How does a protein take hold of a surface where a β-strand lies beside a helix? The strand offers backbone hydrogen bonds, but water can supply those too, so a binder must also suit the mix of greasy and charged side chains around it. Our target, a bacterial DUF2703 domain-containing protein, poses this problem to a nanobody.

Target sequence: MTLLVIRHASPSAPRPQLPAQLSGHRVLCSDCASLSEVRQCLCQPQARSADWVLLDVGTADEAQWQAEGGALQAALERLPAQYIELQARSEPGLDARLRLQHGPAAVVVDQRSQQAGYPLSLAIVGRRLAQEG

Starting nanobody: EVQLLESGGGEVQPGGSLRLSCAASGFTFVVLLQSWYRQAPGKQREWVSHIDSGGNIKYAESVKGRFTISRDNAKNTLYLQMSSLRAEDTAVYYCARGERYEGNILEVWGQGTLVTVKP

In silico complex, binder last:
């Protein structure tokens, strides 16, 4: 019973404070430095067995999107769990980048740097997990 | 947060009509936008229509004059009346809601309802 947080951020970015558990589910976090690492994480057993995924998409340049977009799309389409997409205000959403048939349950766009998107995202997942349990 | 459930999809002949519904349930923050989107297989999701918080309505050019968006606030339901349907309208139709909570914009999506316009 797990929530997997996939965090795509630069190594210097502040880390969010994450609870150890949420609605009786263990909270795990994978830190990724590139879209390629996000894709790899989505394909691992930990992601395939998670009950929910919180995907903090972060920032990537256009070359990474061009190189990795198709593979990332395939990884998301094969993800068994529902997921929350967390985006920075300055970034286009995954629906502008990809052709997802398995889209996120919700998208949270953080209007301020460094803060509010994780608490809202965790609250949404926590509520969904409580309804399922 | 709010949860959205679409219904009303199905098969229809060209020139026909369908009415889609999107029932909202759960806790609502400050509602900014209520929208319909559609996605044909293998294509990007395409905006169709929306109603903003002031009641202003807009449509994509491809559906103007054929589709009508409306809402019933008492039933917490958004509608899309589709008429003069064409083969290119075949898609999964999604409703979406944009809400504001503190320093965040929350976009919530339904699961979609399939509309098939038979040739």
């Amino acid at each position: 019973m797990t929530l997997l947080v996939i965090r795509h951020a630069s190594p210097s970015a502040p880390r969010p404070q994450l609870p150890a558990q949420l609605s009786g589910h263990r909270v795990l976090c994978s830190d990724c430095a590139s879209l390629s690492e996000v894709r790899q994480c989505l394909c691992q057993p930990q992601a395939r067995s998670a009950d929910w995924v919180l995907l903090d998409v972060g920032t990537a340049d256009e070359a990474q999107w061009q190189a990795e977009g198709g593979a990332l799309q395939a990884a998301l389409e094969r993800l068994p769990a529902q997921y929350i997409e967390l985006q920075a205000r300055s970034e286009p959403g995954l629906d502008a980048r990809l052709r997802l048939q398995h889209g996120p349950a919700a998208v949270v766009v953080d209007q301020r740097s460094q803060q509010a998107g994780y608490p809202l995202s965790l609250a949404i997942v926590g509520r969904r997990l409580a309804q399922e349990g | 947060e709010v949860q959205l459930l679409e219904s009303g999809g199905g098969e229809v002949q060209p020139g026909g009509s369908l009415r889609l519904s999107c029932a909202a349930s759960g806790f609502t923050f400050v509602v900014l936008l209520q929208s319909w989107y559609r996605q044909a297989p293998g294509k990007q999701r395409e905006w169709v229509s929306h109603i903003d918080s002031g009641g202003n309505i807009k449509y994509a050019e491809s559906v103007k004059g054929r589709f009508t968006i409306s809402r019933d606030n008492a039933k917490n339901t958004l509608y899309l009346q589709m008429s003069s349907l064409r083969a290119e309208d075949t898609a999964v139709y999604y409703c979406a809601r944009g809400e504001r909570y503190e320093g965040n914009i929350l976009e919530v999506w339904g699961q979609g309802t399939l509309v098939t316009v038979k040739p």

Every structure and every change in binding here comes from a model's prediction for that variant, and none is measured. Residues are numbered sequentially along each chain, without an antibody numbering scheme. Each step makes one mutation in the parent sequence, the best nanobody so far.

Begin in the nanobody's CDR3 loop. Does Asn104 to Trp help, hurt, or make no difference?

Result: It hurts predicted binding. Asn104 rests against the target's Val108, Ala116 and Leu120, where strand meets helix. With Trp, the model cannot place the nanobody reliably, perhaps because the double ring is too bulky.

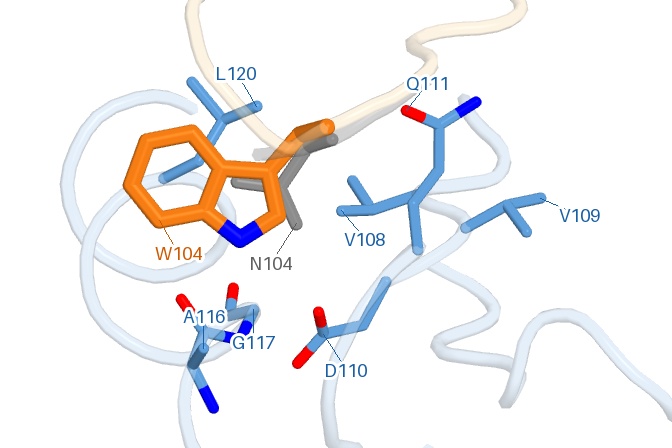
Asn104 to Trp, with the old side chain gray, the new one orange, and target residues including Val108, Ala116 and Leu120 blue. These views use one predicted model apiece and draw its polar contacts as dashes; a bond that most other predictions lack is treated as absent in the text.

How does Ile105 to Arg change binding?

Result: It is predicted to erode it. Ile105 pairs its backbone with the target's Val109 and leans on Gln111, whereas the Arg variant has no dependable bound structure. A β-branched residue may support strand pairing better than a long, charged one.

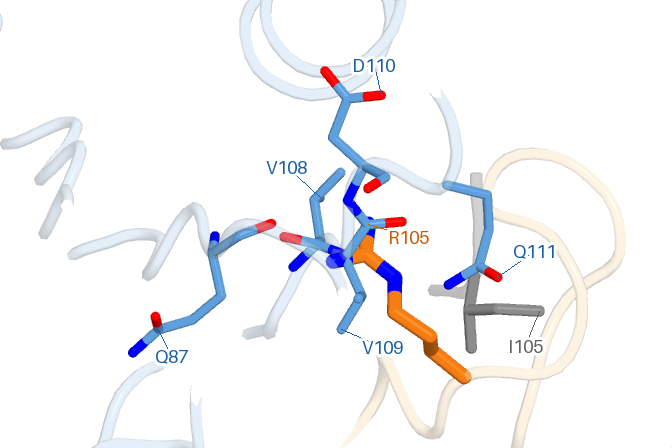
Ile105 to Arg, laid onto the parent's pose beside target Val109 and Gln111.

What does Asn104 to Lys do to affinity?

Result: It reduces predicted affinity. No trustworthy arrangement replaces Asn's contacts with target Val108, Ala116 and Leu120. Burying a charge among these nonpolar side chains is plausibly costly.

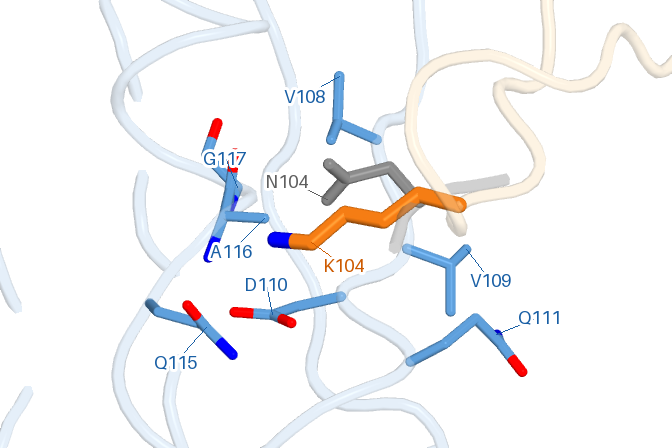
Asn104 to Lys, laid onto the parent's pose near target Val108, Asp110 and Ala116.

Does Glu107 to Tyr make a weaker or stronger partner?

Result: Stronger, the model suggests. Both residues hydrogen-bond through the backbone to target Val107, but Tyr also lies against Val107 and Val109. Its ring probably covers these valines as a carboxylate cannot. Elsewhere, the nanobody's Trp109 gains contact with target Val107, while its Gln3 leaves target Arg128. Tyr107 joins the parent sequence.

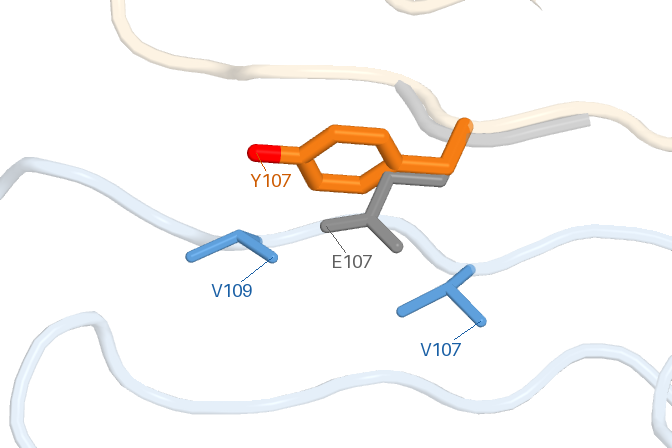
Glu107 to Tyr, with target Val107 and Val109.

Over in CDR1, is Phe29 to Val likely to strengthen binding?

Result: No, it is expected to weaken it. Phe29 touches Leu120 on the target helix, and Val, presumably too short, keeps no lasting contact. The nanobody's Gln44 also loses a hydrogen bond to the backbone of target Leu98.

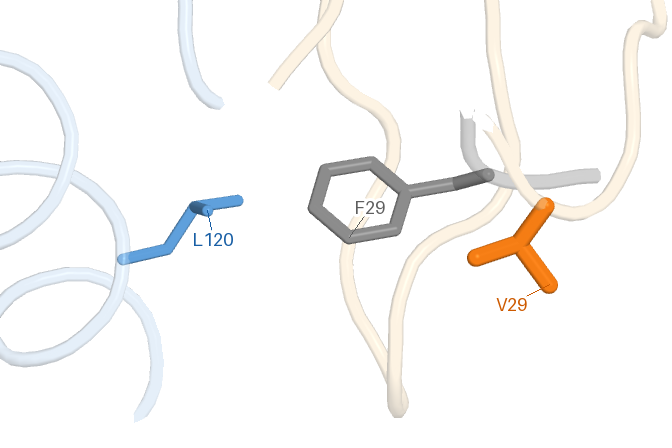
Phe29 to Val, with target Leu120.

How would you rate Tyr107 to Gly: helpful, harmful, or neutral?

Result: Very harmful to predicted binding. The ring that covers target Val107 and Val109 is gone, and no convincing complex emerges. Glycine's flexibility may also loosen the backbone pairing.

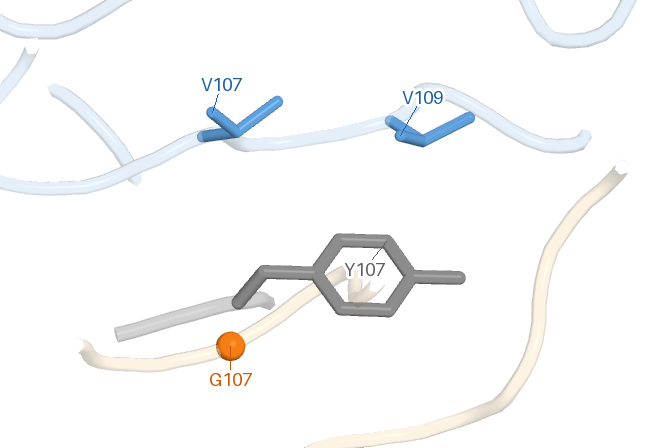
Tyr107 to Gly, laid onto the parent's pose beside target Val107 and Val109.

How does Gly103 to Pro in CDR3 alter binding?

Result: It boosts modelled binding. Pro keeps the backbone hydrogen bond with target Gln111 and adds contact with the neighboring loop residue Arg112. The added contact or a less flexible backbone could be responsible. Pro103 is carried forward.

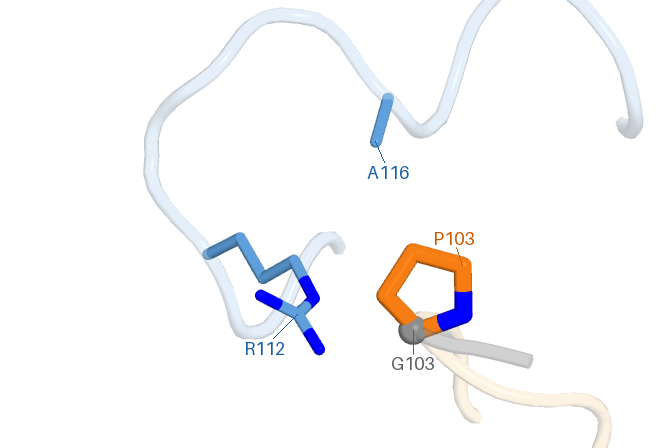
Gly103 to Pro, with target Arg112 and Ala116.

What happens to affinity with Ile105 to Val?

Result: Computed affinity stays about the same. Val preserves both the backbone bond to target Val109 and the contact with Gln111, so the extra carbon of Ile seems dispensable. The parent sequence keeps Ile105.

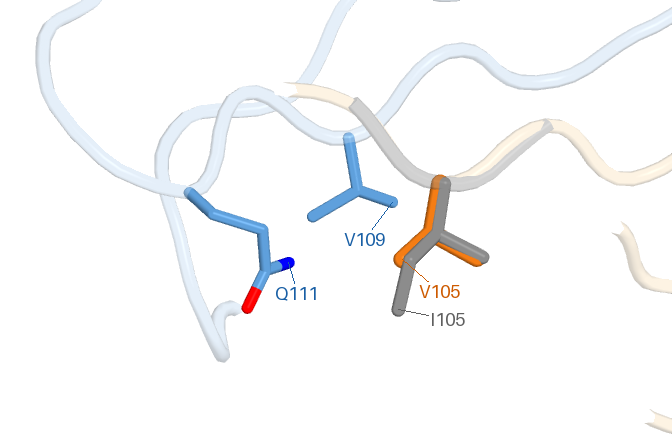
Ile105 to Val, with target Val109 and Gln111.

Is the Pro103 to Thr variant a weaker or stronger partner?

Result: Apparently neither, by prediction. Thr retains the backbone bond with target Gln111 but gives up Arg112. Since Thr and Pro both restrict the backbone more than Gly, restraint may matter more than that contact. Pro103 stays.

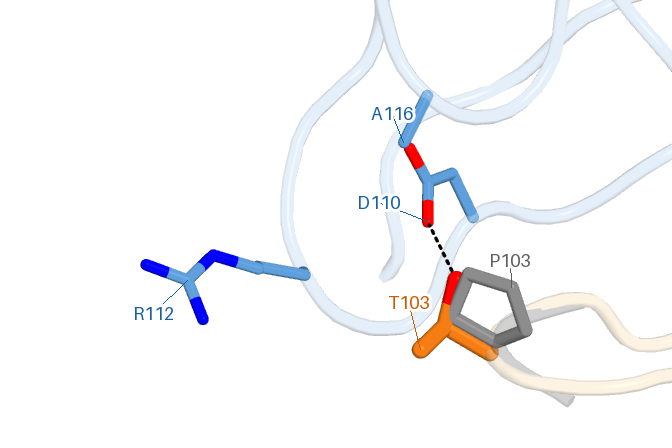
Pro103 to Thr, with target Asp110, Arg112 and Ala116.

Should we expect Asn104 to Leu to tighten binding?

Result: Yes, that is the prediction. In the parent sequence, Asn touches target Val108 and Leu120, whereas Leu settles against Asp110, Ala116, Gly117 and Leu120. A medium-sized hydrophobic side chain seems to suit the space beside the small helix residues. Meanwhile, the nanobody's Glu1 trades its salt bridge with target Arg128 for contact with Arg127. Leu104 enters the parent sequence.

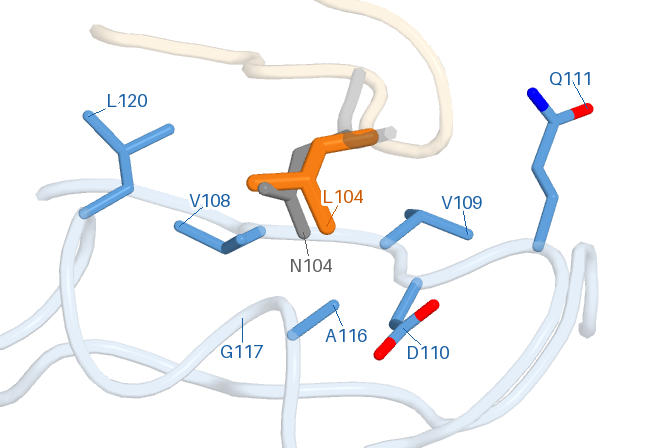
Asn104 to Leu, with target residues including Asp110, Ala116, Gly117 and Leu120.

Does Phe29 to Ile help, hurt, or do neither?

Result: It hurts computed binding. Like Val, Ile fails to hold Phe's contact with target Leu120, which suggests that hydrophobicity needs reach here. The salt bridge from the nanobody's Glu102 to target Arg112 also disappears.

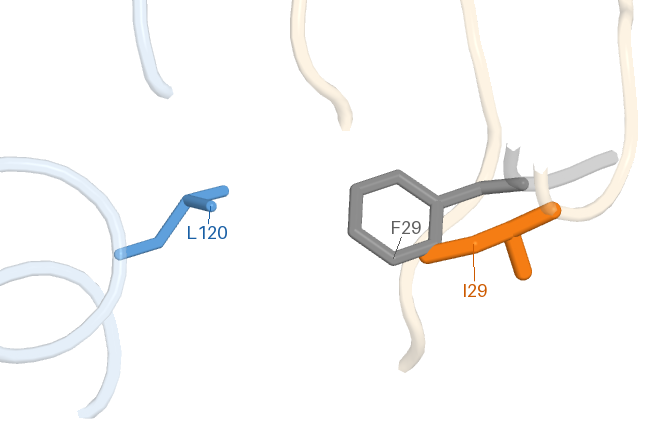
Phe29 to Ile, with target Leu120.

How does binding respond to Tyr107 to Trp?

Result: Predicted binding erodes sharply. The backbone bond to target Val107 survives, but the packing against Val107 and Val109 does not, and framework contacts shift at the nanobody's Glu1, Gln3 and Gln39. The larger ring apparently cannot sit where Tyr does.

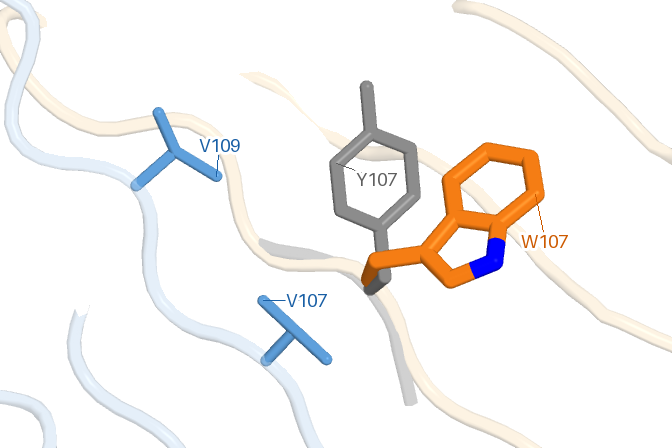
Tyr107 to Trp, with target Val107 and Val109.

What does Leu104 to Phe do to affinity?

Result: It lowers modelled affinity. Phe meets the same target residues as Leu (Asp110, Ala116, Gly117 and Leu120), so these contacts alone do not explain the drop. A rigid ring may fit less comfortably. Elsewhere, the nanobody's Glu102 loses its salt bridge with target Arg112, and its Glu1 returns from target Arg127 to Arg128.

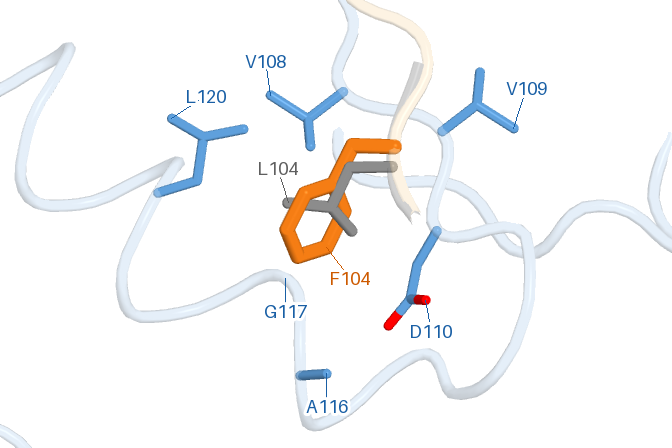
Leu104 to Phe, with target residues including Asp110, Ala116, Gly117 and Leu120.

Does Tyr107 to Gln give the target a weaker or stronger partner?

Result: Far weaker, according to the model. Gln keeps the backbone bond to target Val107 without Tyr's packing on Val107 and Val109, and several framework contacts rearrange. Backbone pairing alone seems a poor substitute for covering the valines.

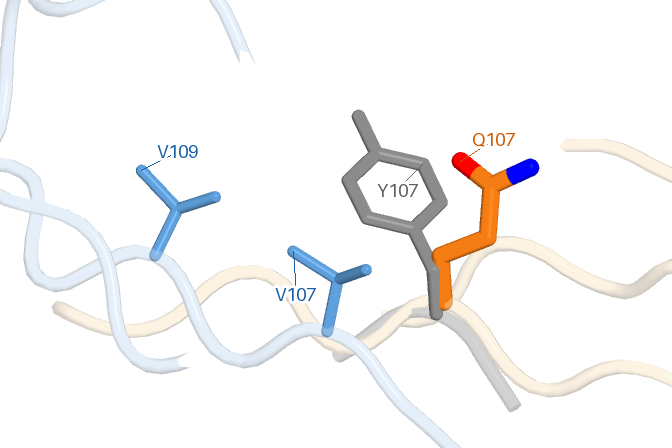
Tyr107 to Gln, with target Val107 and Val109.

Is Leu106 to Arg in CDR3 likely to strengthen binding?

Result: No, it is predicted to weaken it greatly. Leu106 rests on Ile124 of the target helix, and with Arg the model finds no reliable way to dock. A positive charge is probably unwelcome on this hydrophobic patch.

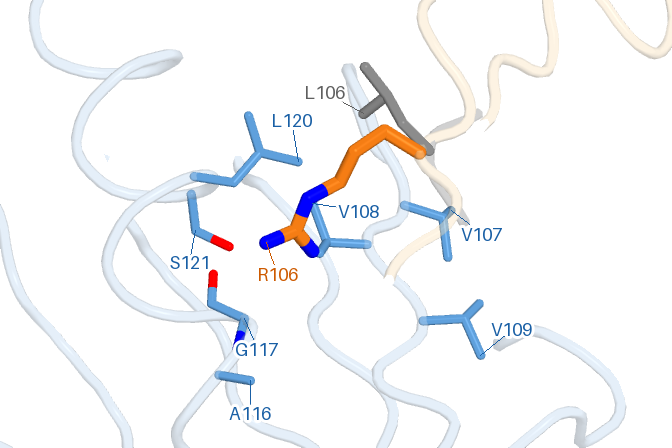
Leu106 to Arg, laid onto the parent's pose near target Val108, Leu120 and Ser121.

The best design of the series combines Gly103 to Pro, Asn104 to Leu and Glu107 to Tyr. It ranks far above the start in predicted binding, and its interface is modelled with confidence.

Final nanobody: EVQLLESGGGEVQPGGSLRLSCAASGFTFVVLLQSWYRQAPGKQREWVSHIDSGGNIKYAESVKGRFTISRDNAKNTLYLQMSSLRAEDTAVYYCARGERYEPLILYVWGQGTLVTVKP

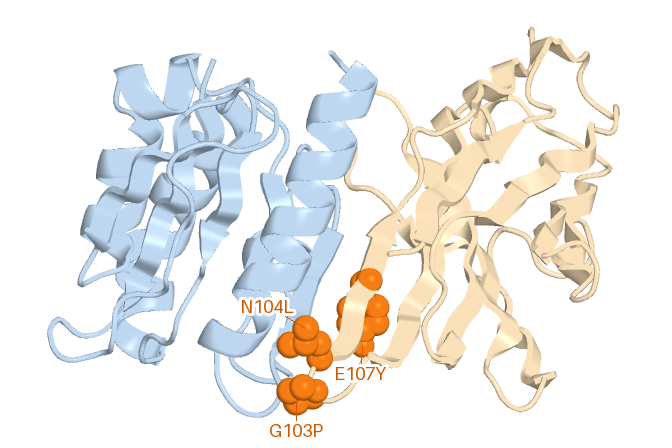
The whole complex, with the target pale blue, the nanobody pale orange, and the side chains of Pro103, Leu104 and Tyr107 as orange spheres.

So what does this target want? The predictions favor a CDR3 that runs alongside the target strand, with nanobody residues 103, 105 and 107 making backbone hydrogen bonds to target Gln111, Val109 and Val107. Framework Trp109 extends the pairing to target Ala105. Salt bridges surround this core, joining the nanobody's Glu1, Arg45 and Glu102 to target Arg127, Asp95 and Arg112, respectively, though no step tests them directly.

Among side chains, the predictions favor Tyr at nanobody position 107 to cover the strand's valines, Leu at 104 and 106 against the helix, and Phe at 29 to reach target Leu120. There is more latitude at 103, where Pro or Thr serves, and at 105, where Ile or Val does. They disfavor positive charge at 104 through 106, aromatic rings at 104, shorter branched residues at 29, and Gly, Glu, Gln or Trp at 107. The preferred binder pairs with the strand and covers the neighboring hydrophobic surface with side chains of matching size and shape.